The target is the type I restriction endonuclease subunit R from Cyanophyceae.

Target sequence: MTIEKIDYEELLATYSLTTEAIALLRQHRPYLELMPSMRRPEDSLITVPLPIVRVRKLQANSNSSGFGNIYSSEPMQLPCEVAFLMCDPEWKVKTGREIFVFIHRPGEDLSEILGRWRQTQVILGKEYEWILPLRHQHLLTEGADKIYPLFVLSQDSPDRIRRGLKGAHLPCITQHVLSKEDVVDDLFPQPRSDSFSEVWSEPTAPIEPPEP

Starting binder: MSEFEKHIKGLPPEYQELAKLIYEYLKADEKGKEKVYKKIKEVVKKHGISKRLVEVLLFQTETLIYAYEQ

Every structure and binding effect described here is a computer prediction, not a measurement.

## Round 1: positions 14, 53 and 57

Q: What happens when the starting binder, the first template, takes glutamine in place of Glu14, alanine in place of Leu53 and valine in place of Leu57?

A: Predicted affinity falls, and the template stays. The binder's Glu14 lay against target Lys5, Leu53 against target Glu9 and Leu12, and Leu57 against target Leu50. The variant cannot be placed reliably. Shortening both leucines may remove useful packing, but no change is tested alone.

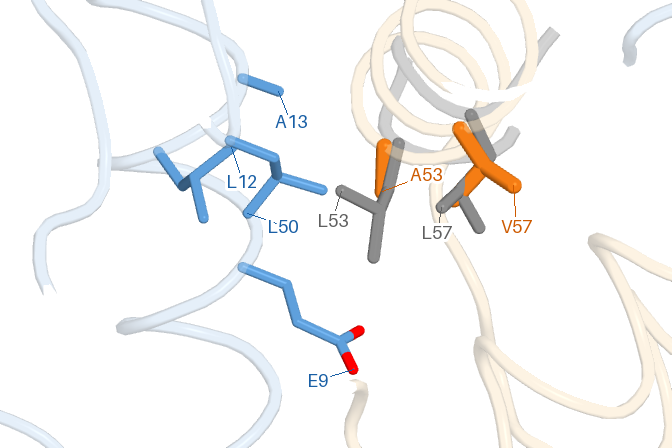
Alanine in place of Leu53 and valine in place of Leu57 near target Glu9, Leu12 and Leu50, with old side chains gray, new ones orange and target residues blue. Each close-up shows one of several predicted models, with close polar atoms joined by dashes; the text counts only contacts that most of the models share.

## Round 2: positions 11, 15 and 59

Q: How does the binder fare with methionine in place of Leu11, arginine in place of Tyr15 and tyrosine in place of Phe59?

A: Predicted affinity hardly moves, so the template stands. Met11 loses leucine's contact with target Leu50, while Arg15 replaces a hydrogen bond to target Glu9 with a salt bridge. Tyr59 leaves target Trp200 for a patch including Pro49, Arg135 and His136. The binder shifts, and its Ser50 and Arg52 lose polar links to target Glu9 and Glu10, so gains and losses may cancel.

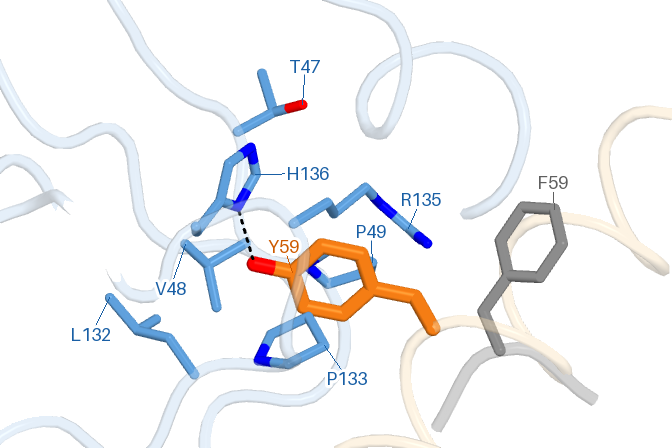
Tyrosine in place of Phe59, with target Pro49, Pro133, Arg135 and His136.

## Round 3: position 53

Q: What does isoleucine in place of the binder's Leu53 do?

A: It is predicted to destabilize the complex and is dropped. Leu53, in helix 4, rested on target Glu9 and Leu12; with isoleucine, no dependable binding arrangement emerges. The side chains are equal in size, so shape probably matters: isoleucine branches next to the backbone, which suits a helix less well.

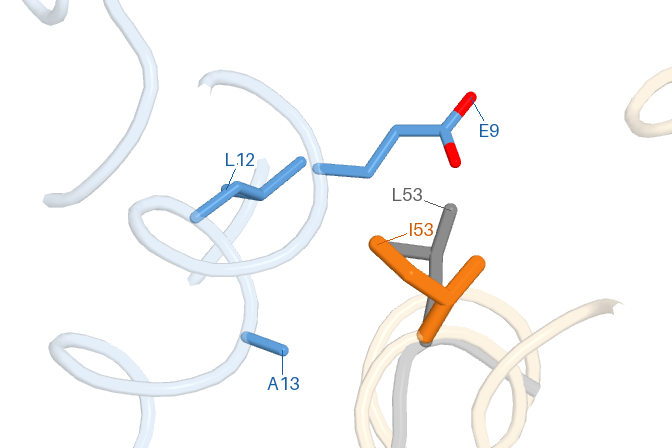
Isoleucine in place of Leu53, with target Glu9, Leu12 and Ala13.

## Round 4: positions 11, 12 and 64

Q: What follows from phenylalanine in place of the binder's Leu11, lysine in place of Pro12 and alanine in place of Leu64?

A: The result is a large predicted gain, and this becomes the template. The binder repositions, and loop residue 11 moves from target Leu50 to Tyr8 and Glu9. Pro12 had no lasting contact, whereas Lys12 forms a salt bridge with target Asp7 and a backbone hydrogen bond to Glu9. Ala64 only grazes target Ile52, where leucine packed. The loop's new contacts plausibly outweigh the hydrogen bonds that binder Tyr15 and Ser50 lose to Glu9, though the changes share the credit.

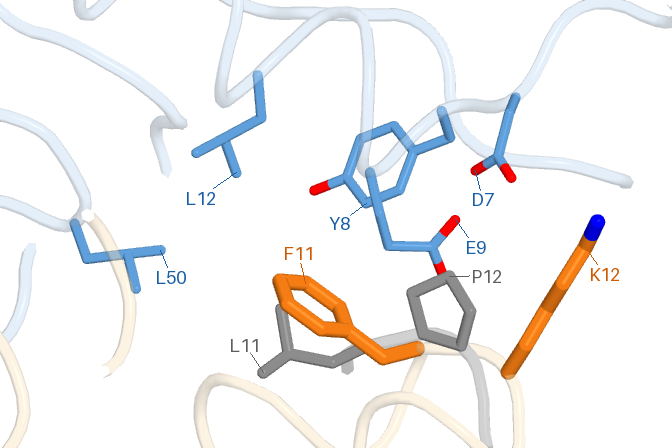
Phenylalanine in place of Leu11 and lysine in place of Pro12 near target Asp7, Tyr8 and Glu9, with the old binder overlaid on the new pose.

## Round 5: positions 11, 53 and 62

Q: What if the binder has methionine in place of Phe11, histidine in place of Leu53 and phenylalanine in place of Glu62?

A: Predicted affinity falls sharply, and the template is kept. Phe11 lay on target Tyr8 and Glu9, and Leu53 on target Glu9, Glu10 and Ala13; Glu62 had no regular partner. The variant's position is too uncertain to read contacts from, but disturbing both residues that pack on this target helix may be the cause.

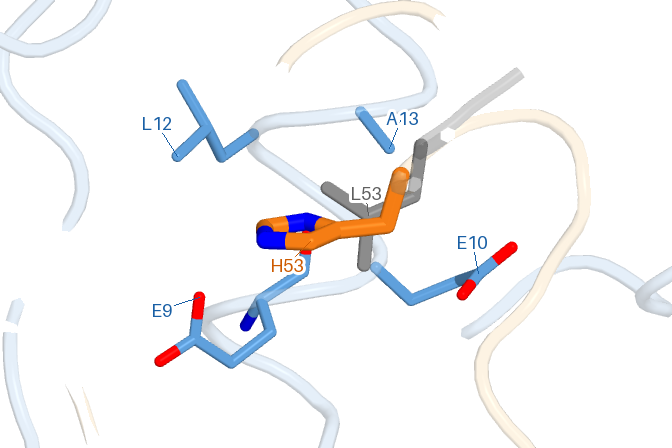
Histidine in place of Leu53, with target Glu9, Glu10, Leu12 and Ala13.

## Round 6: positions 4, 44 and 49

Q: What comes of leucine in place of the binder's Phe4, lysine in place of Val44 and tyrosine in place of Ile49?

A: A large predicted loss rules them out. Positions 4 and 49 lose their faint contacts, and position 44 trades packing on target Asp182 for a brush with Leu187. The binder shifts: its Lys12 gains a salt bridge to target Glu9 but loses the backbone bond, and its Phe11 and Leu53 lose packing on that helix. The damage may therefore be indirect.

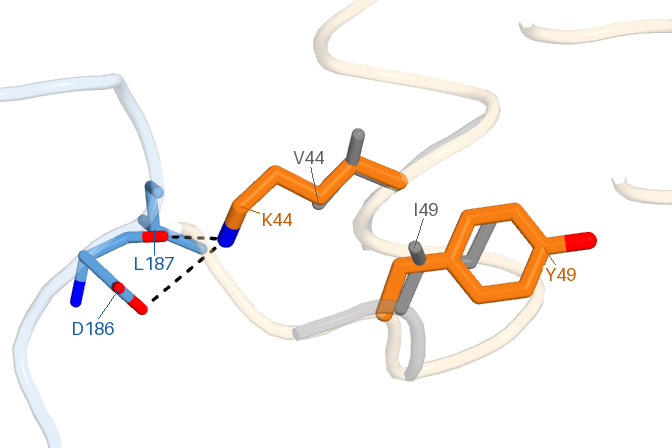
Lysine in place of Val44 and tyrosine in place of Ile49 near target Asp186 and Leu187, with the old binder overlaid on the new pose.

## Round 7: position 2

Q: Does glutamate in place of the binder's Ser2 matter?

A: Predicted affinity is essentially unchanged, and serine stays. Neither residue keeps contact with the target from this end of helix 1. Binder Glu62 newly rests on target Leu134, to no evident benefit.

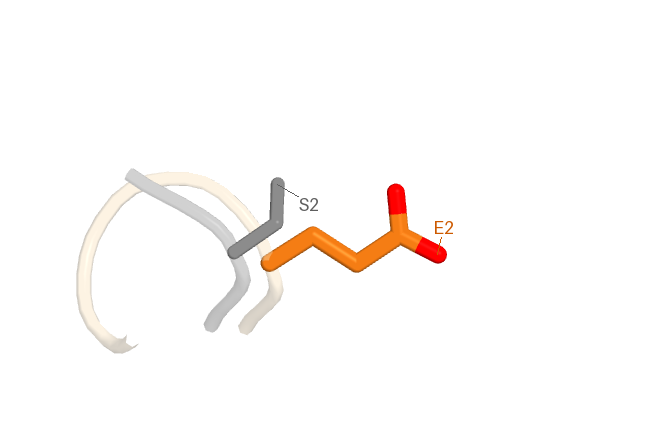
Glutamate in place of Ser2, with no target residue near enough to draw.

## Round 8: positions 34, 57 and 68

Q: What is the effect of leucine in place of the binder's Glu34, glutamate in place of Leu57 and phenylalanine in place of Tyr68?

A: They are expected to hurt badly and are discarded. Position 34 stays off the interface. Phe68 keeps tyrosine's packing on target Pro75 and adds Ile52, while binder Thr63 loses target Ile131. Leu57 had no persistent contact here, but Glu57 brings a charge to the edge of target Leu50. That mismatch may contribute, though the contacts explain little of so large a loss.

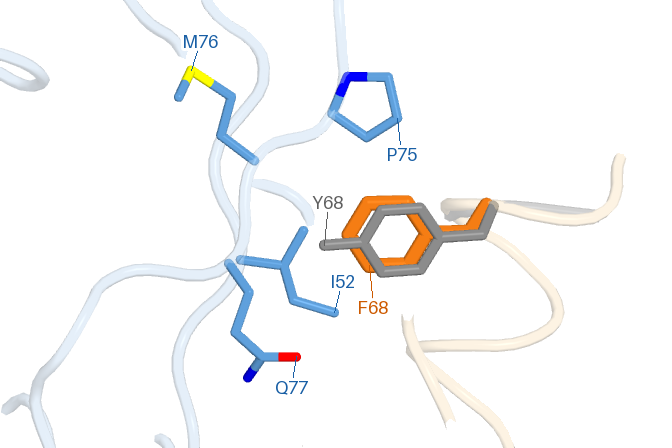
Phenylalanine in place of Tyr68 near target Ile52, Pro75 and Gln77, with the old binder overlaid on the new pose.

## Round 9: position 59

Q: How does aspartate in place of the binder's Phe59 perform?

A: It is predicted to stabilize the complex and joins the template. Phe59, in helix 4, had no consistent partner, whereas Asp59 forms a salt bridge with target Arg135. This pairing of opposite charges likely explains the gain, even though binder Glu14 now lies near the similarly charged target Asp7.

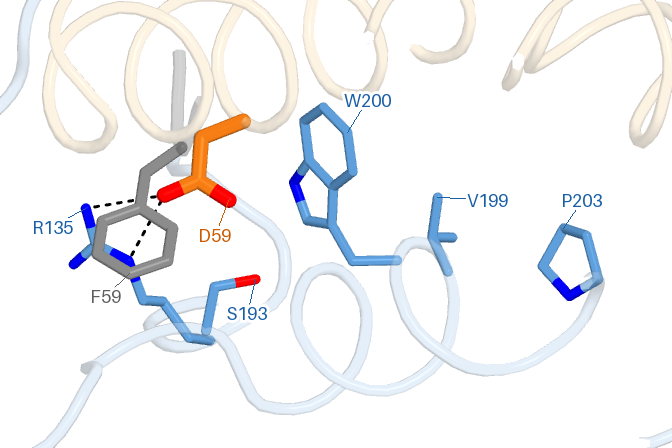
Aspartate in place of Phe59, with target Arg135, Ser193 and Trp200.

## Round 10: positions 51, 59 and 68

Q: What about glutamate in place of the binder's Lys51, asparagine in place of Asp59 and leucine in place of Tyr68?

A: Predicted affinity decreases, leaving the template as it is. Uncharged Asn59 only skims target Arg135, losing the salt bridge. Leu68 still packs on target Pro75 but lacks tyrosine's hydrogen bond to the Gln77 backbone. Position 51 loses a marginal contact with target Pro191, and the binder shifts. The missing polar links are likely, but unseparated, causes.

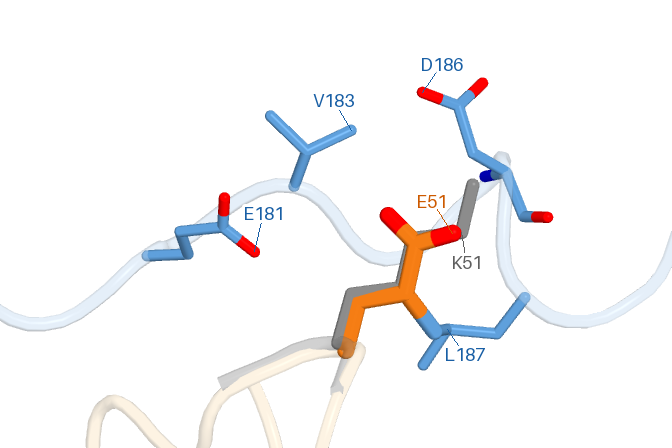
Glutamate in place of Lys51 near target Glu181, Asp186 and Leu187, with the old binder overlaid on the new pose.

## Round 11: position 15

Q: What does histidine in place of the binder's Tyr15 bring?

A: It brings a predicted loss, so tyrosine remains. From helix 2, Tyr15 hydrogen-bonded to target Asp7 and packed on Asp7 and Glu9. His15 keeps only Glu9, and binder Lys12 also stops packing on Asp7. Histidine's shorter side chain probably reaches this acidic patch less well.

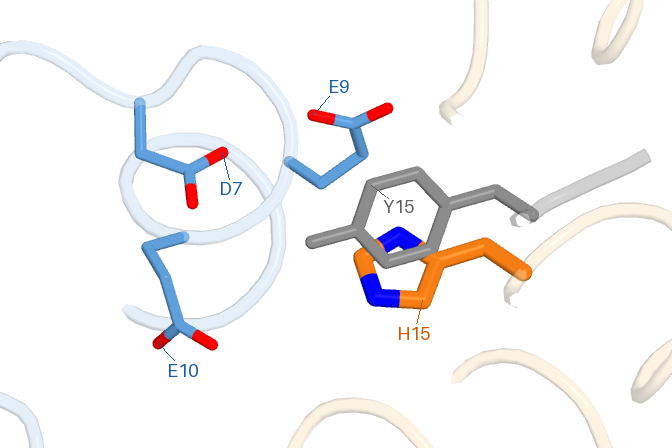
Histidine in place of Tyr15, with target Asp7, Glu9 and Glu10.

## Round 12: positions 25, 55 and 67

Q: How does the binder respond to phenylalanine in place of Tyr25, leucine in place of Glu55 and methionine in place of Ala67?

A: Predicted affinity decreases steeply, and none is kept. Position 25 moves from target Val199 to Phe188, and position 55 stays peripheral. Ala67 sat against target Ile52 and Ile131; Met67 touches Pro75 and Ile131 instead. The binder shifts, and its Thr63 and Tyr66 lose Ile131, suggesting that methionine may be too bulky here.

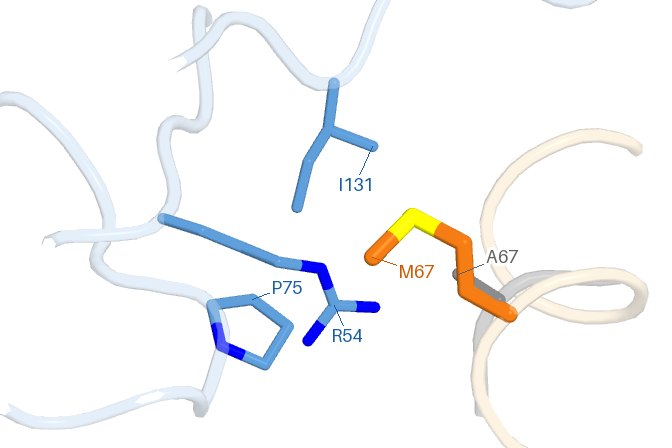
Methionine in place of Ala67 near target Arg54, Pro75 and Ile131, with the old binder overlaid on the new pose.

## Round 13: positions 4, 41 and 66

Q: What results from histidine in place of the binder's Phe4, glutamate in place of Lys41 and alanine in place of Tyr66?

A: There is no clear predicted gain or loss, and the template holds. His4 and Glu41 just reach target Gln77 and Leu187, respectively. Ala66 gives up tyrosine's packing on target Ile131, and binder Gln60 loses its hydrogen bond to the target Leu50 backbone. These contacts seem dispensable, unless something compensates.

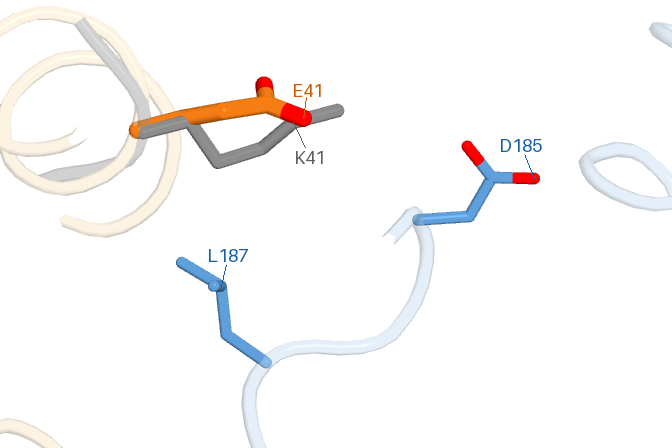
Glutamate in place of Lys41 near target Asp185 and Leu187, with the old binder overlaid on the new pose.

## Round 14: positions 4, 53 and 60

Q: What happens with isoleucine in place of the binder's Phe4, methionine in place of Leu53 and tyrosine in place of Gln60?

A: Predicted affinity rises, and all three enter the template. Position 4 remains without a steady partner. Met53 keeps target Glu9 and Ala13, though not Glu10. Gln60 touched target Leu50 and bonded to its backbone; Tyr60 spreads over Leu50, Ile52 and Gln77 and hydrogen-bonds to Gln77. Binder Phe11 and Val56 also gain packing on target Leu12. Broader nonpolar contact plausibly helps, but no single change can be credited.

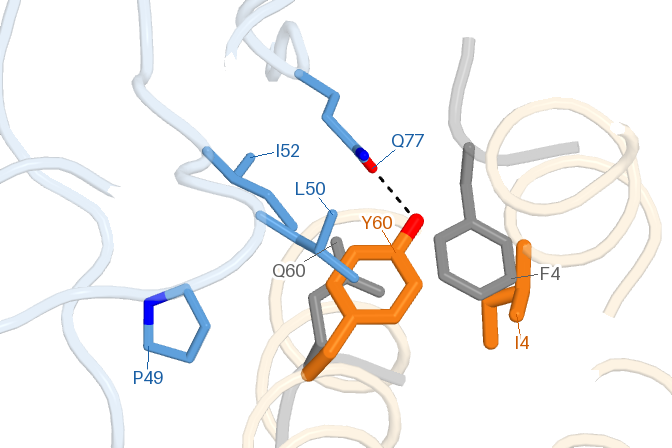
Tyrosine in place of Gln60 and isoleucine in place of Phe4, with target Leu50, Ile52 and Gln77.

## Round 15: position 25

Q: What does phenylalanine in place of the binder's Tyr25 do alone?

A: Predicted affinity stays about level, and the change is not adopted. Tyr25 had no stable contact, while Phe25 rests on target Phe196, apparently adding little. This suggests that the other changes drove the loss in round 12, although the template differed.

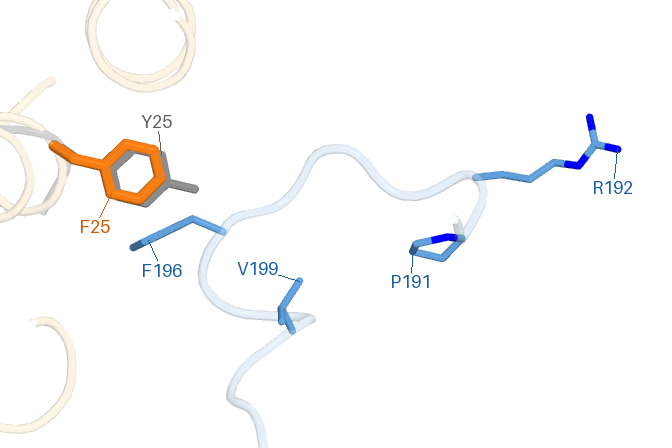
Phenylalanine in place of Tyr25, with target Pro191, Phe196 and Val199.

## Round 16: position 37

Q: And glutamine in place of the binder's Tyr37?

A: It is expected neither to help nor to hurt appreciably, so the template is retained. Tyr37, in helix 3, lightly touched target Phe188 and Gln190. Gln37 packs on Phe188, but the binder shifts and its Val56 loses target Leu12, perhaps an even trade.

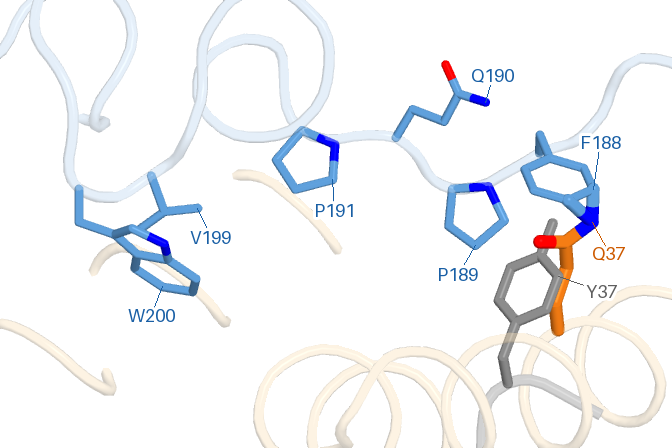
Glutamine in place of Tyr37, with target Phe188, Pro189 and Gln190.

## What this target wants

The best design comes from round 14 and also carries the changes from rounds 4 and 9. Its interface is modelled with confidence, and its predicted affinity is far above that of the start.

Final binder: MSEIEKHIKGFKPEYQELAKLIYEYLKADEKGKEKVYKKIKEVVKKHGISKRMVEVLLDYTETAIYAYEQ

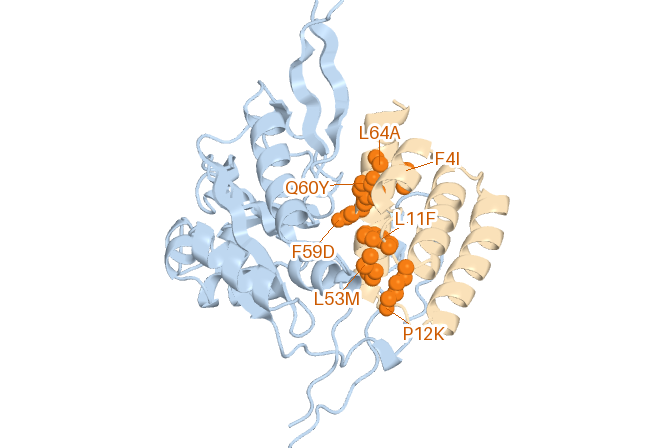
The final complex, with the target pale blue, the binder pale orange and side chains that differ from the start as orange spheres.

Around the target's Asp7 to Ala13, the predictions favor an aromatic residue at binder position 11, a positive charge at 12 and tyrosine over histidine at 15. Position 53 suits leucine or methionine, with nonpolar Val56 packing nearby. Binder Arg52 adds polar links to target Thr14 and Asp182.

Further along helix 4, they favor a negative charge at 59 facing target Arg135, and a broad ring with a hydroxyl at 60 covering target Leu50, Ile52 and Gln77. Small Ala67 fits against target Ile52 and Ile131, and Tyr68 combines packing on Pro75 with a bond to the Gln77 backbone. Binder positions 2, 25 and 37 tolerate the changes tried alone.

The clearest things to avoid are isoleucine at 53 and histidine at 15. Less certainly, since they came with other changes, the predictions disfavor alanine or histidine at 53, a charge at 57, removing the charge at 59, bulk at 67 and losing the hydroxyl at 68.